The nanobody covered a mostly helical face of a type II toxin-antitoxin system RelE/ParE family toxin from the Terrabacteria group. This surface combined hydrophobic side chains with a cluster of arginines and a pair of glutamates, and a strand ran along its edge.

Target sequence: MNLKYKVTFSSEAEKNLRKIDRVTARRIFISLEELSNDPFNNPNTKKMKGKEGMIFRLRVGAYRIIYEVLNNELIIFVVRIGPRGDIYK

Starting nanobody (VHH): QVQLQESGGGLVQAGGSLRLSCAASGSTQIFLLMGWYRQAPGKEREFVAAIYLGGVTNYADSVKGRFTISRDNAKNTVYLQMNSLKPEDTAVYYCAVDGLRDPDGEYWGQGTQVTVSS

Backbone model:
Amino acid sequence: MNLKYKVTFSSEAEKNLRKIDRVTARRIFISLEELSNDPFNNPNTKKMKGKEGMIFRLRVGAYRIIYEVLNNELIIFVVRIGPRGDIYK
Amino acid sequence: QVQLQESGGGLVQAGGSLRLSCAASGSTQIFLLMGWYRQAPGKEREFVAAIYLGGVTNYADSVKGRFTISRDNAKNTVYLQMNSLKPEDTAVYYCAVDGLRDPDGEYWGQGTQVTVSS
């Protein structure tokens, strides 16, 4: 049984996405669509150490997507998208 | 086979509004991008607006603040609300979509005419 989560984007994540080429954006959106159908059994995710709340990283090739799961609202809130070297602040 | 049908074009006075719709039929696939392009007589086709599956939008500078793109994923339909229309917006408007998981991916409508009189 899979509840469908709504994917939403922060202002920063929108700016990140606008700079990403279409081939990479397609891969990111395929991965986010899969995440939205089953956010807790995805092998490319990892909970972020030292962060409050339910904040995770989704790996897509050389890119990382930082997101929060708002489980009561059925929302995946994408905070940032970037290459792996830049994403951990 | 994806088929795109634009509607909502027409003749309108400058300062007026129109709302374009484009419905995709013949497939239940998910589209990565849905968008609008336009071509005026004697000019090359130009980008107007696009919207990603997740709602992230891009606009040509010439339409920012006047046009709003939206999509209804359940209906595979993209909309363009055009406000404060100017004579230079006169063109045939084409809907285009790019399938999320379709490697052959890009589909175009036949276009709808928008004419803005001064």
């Amino acid at each position: 049984m899979n509840l469908k989560y709504k994917v939403t984007f922060s202002s920063e994540a929108e700016k990140n996405l606008r700079k990403i080429d279409r081939v990479t954006a397609r891969r990111i959106f395929i991965s986010l669509e899969e995440l939205s159908n089953d956010p807790f059994n995805n092998p490319n995710t990892k909970k972020m150490k030292g962060k409050e709340g339910m904040i995770f990283r989704l790996r897509v090739g050389a890119y990382r997507i930082i997101y929060e799961v708002l489980n009561n609202e059925l929302i995946i809130f994408v905070v940032r998208i970037g290459p792996r070297g830049d994403i951990y602040k | 086979q994806v088929q795109l049908q634009e509607s909502g074009g027409g003749l309108v006075q400058a300062g007026g509004s129109l709302r374009l719709s484009c419905a995709a039929s013949g497939s239940t696939q998910i589209f990565l991008l849905m968008g609008w392009y336009r071509q005026a007589p004697g000019k090359e086709r130009e980008f107007v607006a696009a919207i990603y599956l997740g709602g992230v939008t891009n606009y040509a500078d010439s339409v920012k603040g006047r046009f709003t793109i939206s999509r209804d994923n359940a209906k595979n339909t993209v909309y363009l609300q055009m406000n404060s229309l100017k004579p230079e917006d006169t063109a045939v408007y084409y809907c285009a979509v790019d399938g999320l998981r379709d490697p052959d991916g890009e589909y175009w409508g036949q276009g709808t005419q928008v004419t803005v009189s001064s």

All structures and binding outcomes here were computational estimates, and none was measured. Numbering runs sequentially along each chain, without an antibody scheme. Each mutant was made from, and compared with, the best design up to that point, called the parent.

At the start, CDR1 touched the target's R22, R26, F29 and E33. CDR2 stretched from target F29 across to F9, E14, L17 and R18, while CDR3 packed near F29 and formed salt bridges with the target's R22, R26, E33 and E34.

Y52L, in CDR2, was predicted to bind far worse. The tyrosine had rested against target L17, A25 and F29, and with leucine there the complex could not be modelled reliably. A shorter, branched side chain probably could not span this hydrophobic patch as the ring had.

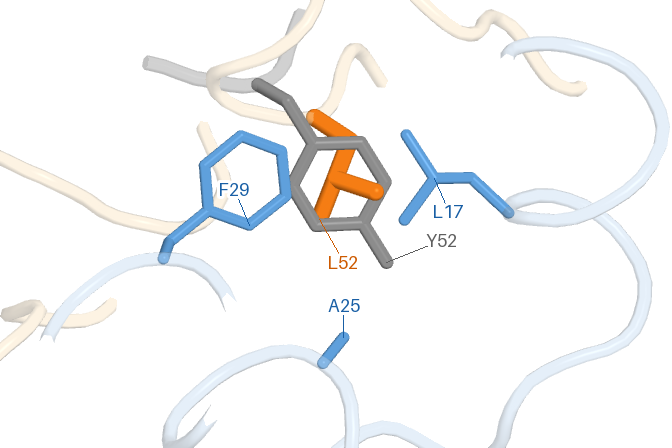
Y52L beside target L17, A25 and F29, with the old side chain gray, the new one orange and target residues blue. Throughout, dashed lines are the polar contacts of just the one model drawn; only those that persist from model to model count as bonds in the text.

With Y52R, predicted affinity decreased sharply. No dependable binding position emerged to replace the tyrosine's packing. Arginine has ample reach, but its charge presumably suited the nonpolar surroundings of target L17 and F29 poorly. The starting design remained the parent.

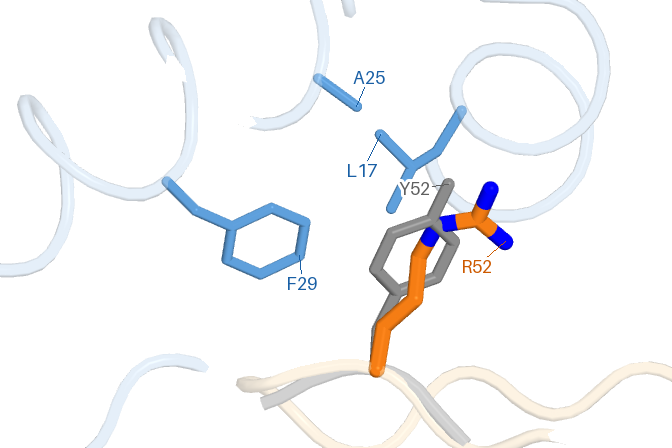
Y52R laid onto the parent's pose, near target L17, A25 and F29.

L32F+G99L was a better predicted binder and became the parent. In CDR1, F32 kept the leucine's contacts with target R26 and F29 and added A25, plausibly because a ring covers more of the helix. In CDR3, L99 made the same backbone hydrogen bond to target R26 as glycine had. Nanobody E106 gained a salt bridge to target R22, while nanobody L33 and R101 lost some packing. Neither replacement was tested alone, so the gain belonged to the pair.

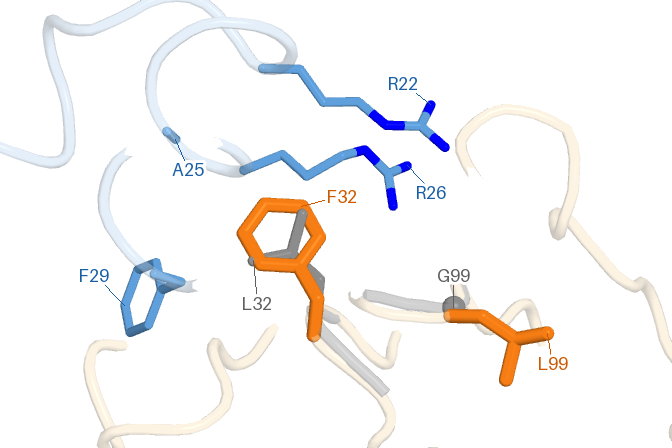
L32F+G99L with target R22, A25, R26 and F29.

Computed binding went down steeply for V56W+D98K. In the parent, V56 of CDR2 had sat against target F9, E14, L17 and R18, and D98 of CDR3 had paired with target R22. The mutant had no convincing docked arrangement. Tryptophan may have been too bulky, lysine may have been repelled by the arginine, or both.

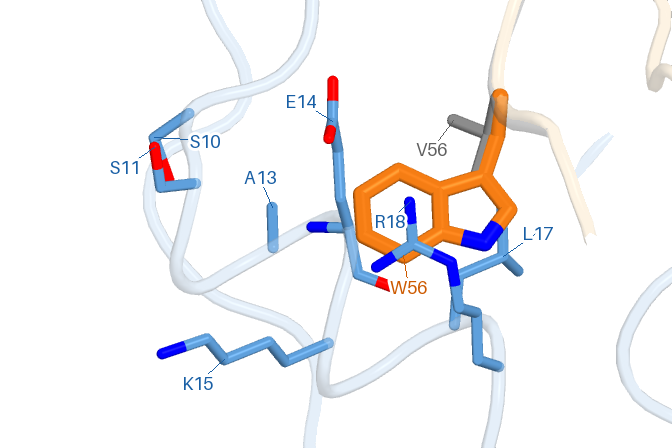
V56W laid onto the parent's pose, among target residues including E14, L17 and R18.

G54F was predicted to boost binding and was carried forward. The CDR2 glycine had only grazed target F9 and F29, whereas phenylalanine packed against the target's V7, F9, F29, L32 and E33. It appeared to fill a vacant, largely hydrophobic space between strand and helix. Nanobody L53 also reached target E33 and nanobody R101 regained target I30, although the V56 contact with target R18 and the E106 bridge to target R22 disappeared.

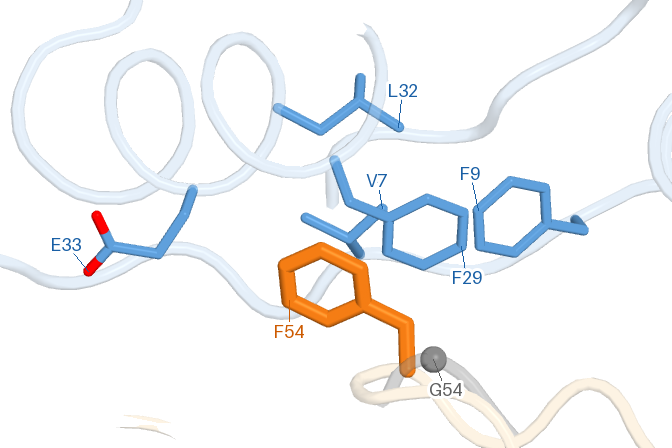
G54F with target V7, F9, F29, L32 and E33.

L99I left predicted affinity about the same, and the parent was kept. Both residues hydrogen-bonded to target R26 through the backbone, so the branching of the side chain probably mattered little.

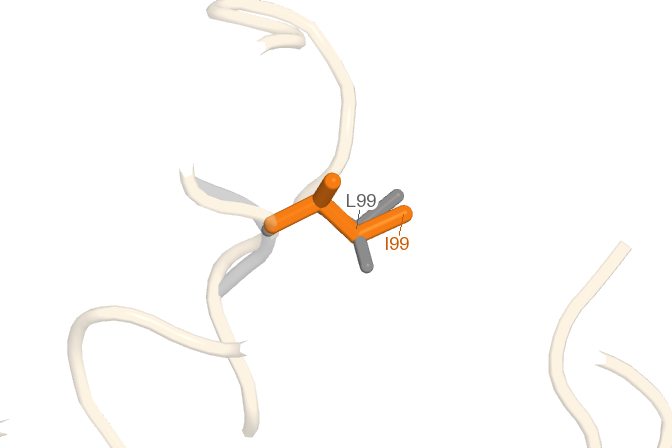
L99I, with no target residue near enough to be drawn.

L100F, in CDR3, was a much poorer predicted binder. Like the leucine, the ring packed against the target's F29, I30 and E33, and the residue also made a backbone hydrogen bond to target R26. However, nanobody I30 and L53 lost their contacts with target E33, and nanobody D98 lost its bridge to target R26. The extra bulk may have unsettled neighbouring contacts.

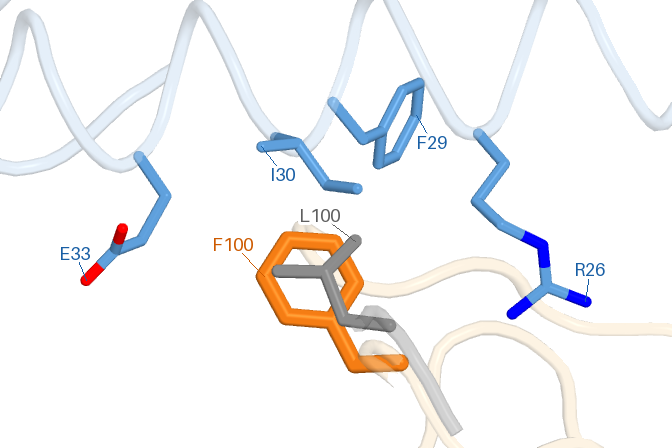
L100F with target R26, F29, I30 and E33.

I30L+E106D was predicted to diminish binding. The new CDR1 leucine still touched target E33, and D106 in CDR3 formed a salt bridge with target R22, which the glutamate had hardly reached. The only contact lost was between nanobody L53 and target E33. These changes did not clearly explain the decline, and the two replacements could not be judged separately.

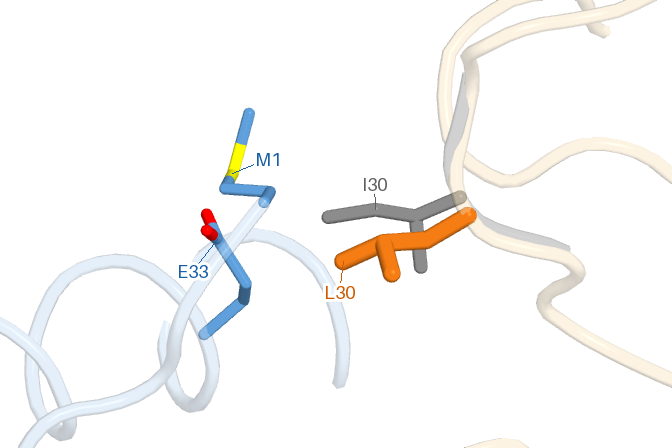
I30L with target M1 and E33.

F54I was predicted to bind much worse. Isoleucine held on to target F9 and F29 but no longer reached the target's V7, L32 or E33. Nanobody L53 came away from target F29 and E33, and nanobody I30 from E33 as well. Renewed contacts with target R18, R22 and A25 did not compensate. Hydrophobicity alone seemed insufficient at position 54, where the ring's size and flat shape probably counted.

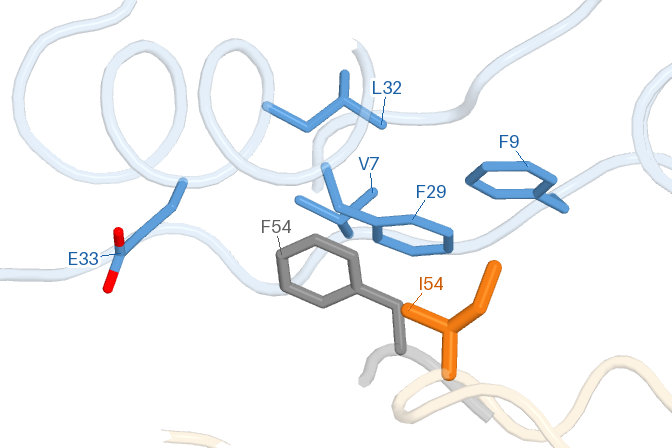
F54I with target V7, F9, F29, L32 and E33.

For L99D+L100F, computed binding went down. D99 retained the backbone hydrogen bond to target R26. F100 made one too, kept the leucine's packing and added target M1. Nanobody I30 and L53 traded target E33 for M1, and F54 traded target L32 for L3. The decline was smaller than with L100F alone, so aspartate may have softened it, perhaps through attraction to nearby arginines, though it formed no salt bridge.

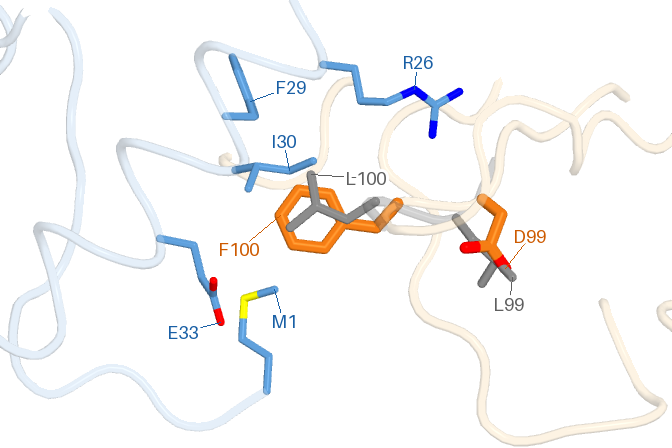
L99D+L100F with target M1, R26, F29, I30 and E33.

D102N made little difference to computed binding and was not adopted. Aspartate and asparagine at this CDR3 position both just brushed target R26. Nanobody R101 lost its salt bridge to target E34, suggesting that this bridge was not crucial by itself.

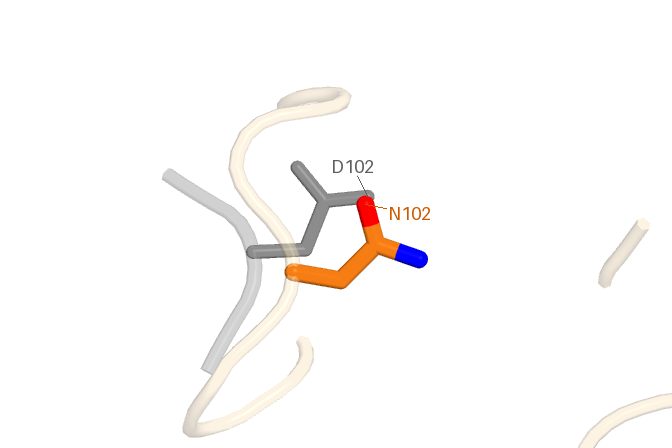
D102N, with no target residue within drawing range.

Predicted affinity decreased with R101E. The CDR3 arginine had packed against target I30 and formed salt bridges with target E33 and E34. Glutamate kept only a glancing contact with target I30, and nanobody L53 slipped off E33. The reversal removed a charge partner for the acidic pair and may have added repulsion.

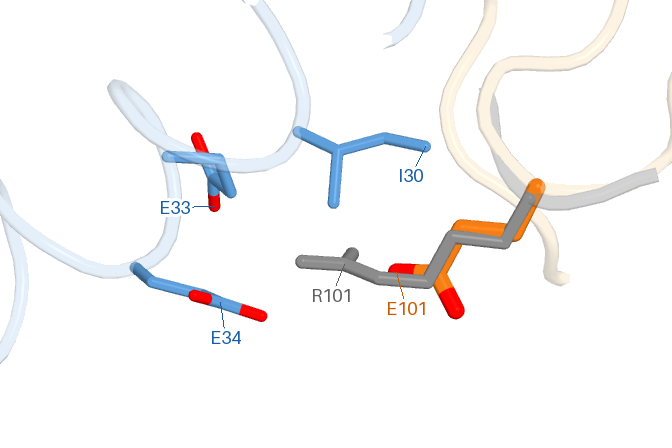
R101E with target I30, E33 and E34.

L100W was predicted to diminish binding severely. Where leucine had fitted against the target's F29, I30 and E33, tryptophan gave no trustworthy model of the complex. Together with the phenylalanine mutants, this suggested a site ill suited to aromatic bulk.

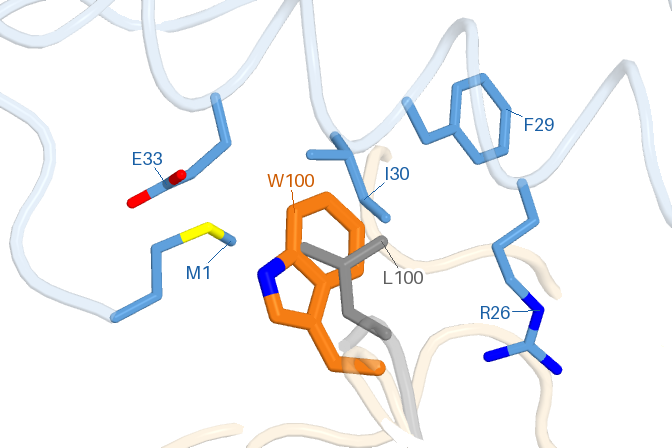
L100W with target M1, R26, F29, I30 and E33.

D98R was a far poorer predicted binder. The aspartate had bridged to target R22 and R26, and with arginine in its place the nanobody could not be positioned with any certainty. Repulsion between like charges was the likely cause, and it may also have contributed in the earlier mutant carrying D98K.

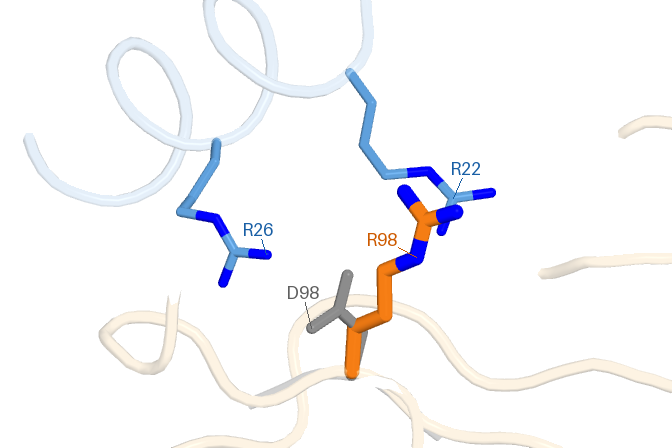
D98R laid onto the parent's pose, beside target R22 and R26.

R101G was predicted to bind worse. Glycine made no lasting contact, giving up the arginine's interactions with the target's I30, E33 and E34. Nanobody L53 again lost target E33, while nanobody D102 gained a backbone hydrogen bond to target R26. Since removing the side chain also lowered computed binding, the arginine seemed to make a positive contribution of its own.

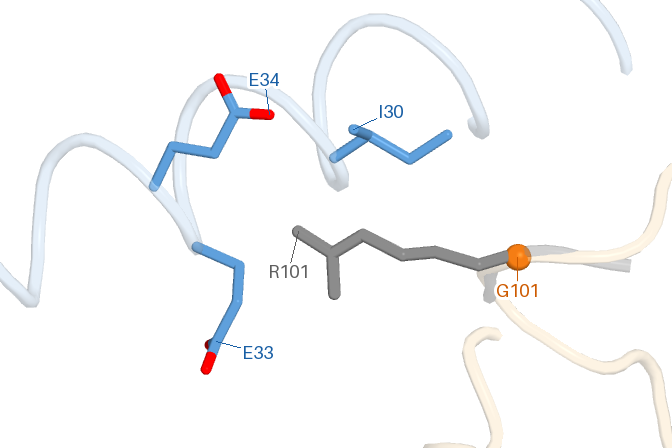
R101G with target I30, E33 and E34.

With D98W, predicted affinity increased, and this mutant became the parent. The salt bridges to target R22 and R26 gave way to tryptophan packing against R22. Nanobody P103 settled against target R26, and nanobody L99 lost its hydrogen bond to that residue. An indole can lie along an arginine and interact favorably with its charge, which may have been worth more than solvent-exposed salt bridges. Position 98 thus did not need an acid, although it had fared badly with a positive charge.

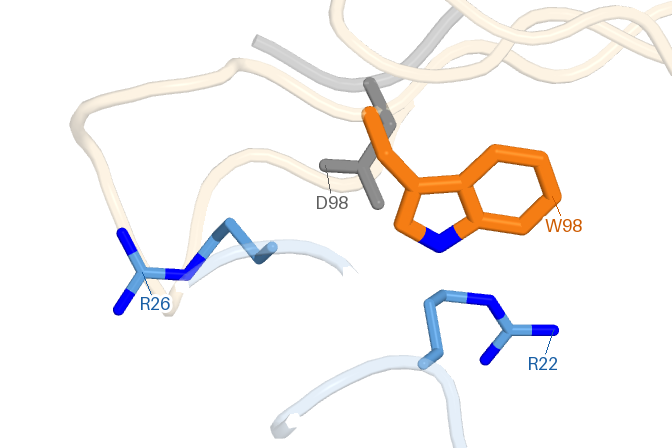
D98W with target R22 and R26.

When Y52L was made in this parent, computed binding again went down sharply. Tyrosine had packed against target L17 and F29, but leucine reached only F29, and the nanobody shifted on the target. Nanobody I30, F32 and L33 lost contact with target E33, A25 and R22, respectively. The tyrosine apparently helped to seat CDR1 as well as its own loop.

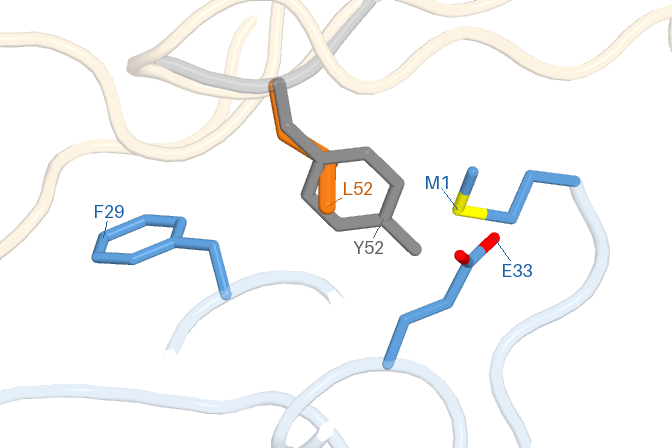
Y52L with the parent laid onto the new pose, near target M1, F29 and E33.

The best design overall carried L32F+G54F+D98W+G99L. It was predicted to bind far better than the starting nanobody, and its interface was modelled with confidence.

Final nanobody: QVQLQESGGGLVQAGGSLRLSCAASGSTQIFFLMGWYRQAPGKEREFVAAIYLFGVTNYADSVKGRFTISRDNAKNTVYLQMNSLKPEDTAVYYCAVWLLRDPDGEYWGQGTQVTVSS

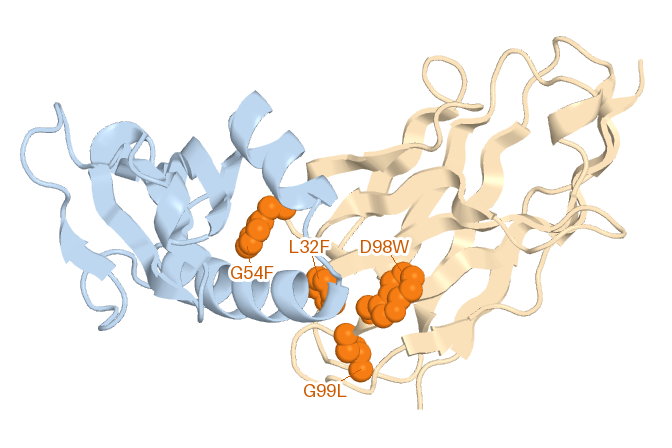
The whole final complex, with the target pale blue, the nanobody pale orange and side chains that differ from the start as orange spheres.

For this target, the predictions favored a hydrophobic core built around its F29, contacted by nanobody F32, Y52, L53, F54 and L100. They supported tyrosine at 52, spanning target L17 and F29, and phenylalanine at 54, reaching toward the target's V7, F9 and L32. Position 100 did best with the more compact leucine. Phenylalanine at 32 fitted well, but its benefit was never separated from that of G99L.

Around this core, the predictions favored tryptophan at 98 against target R22 and arginine at 101 facing target E33 and E34. Positions 99 and 102 tolerated the conservative replacements tried. The choices to avoid were leucine or arginine at 52, isoleucine or glycine at 54, large aromatics at 100, a positive charge at 98, and glutamate or glycine at 101.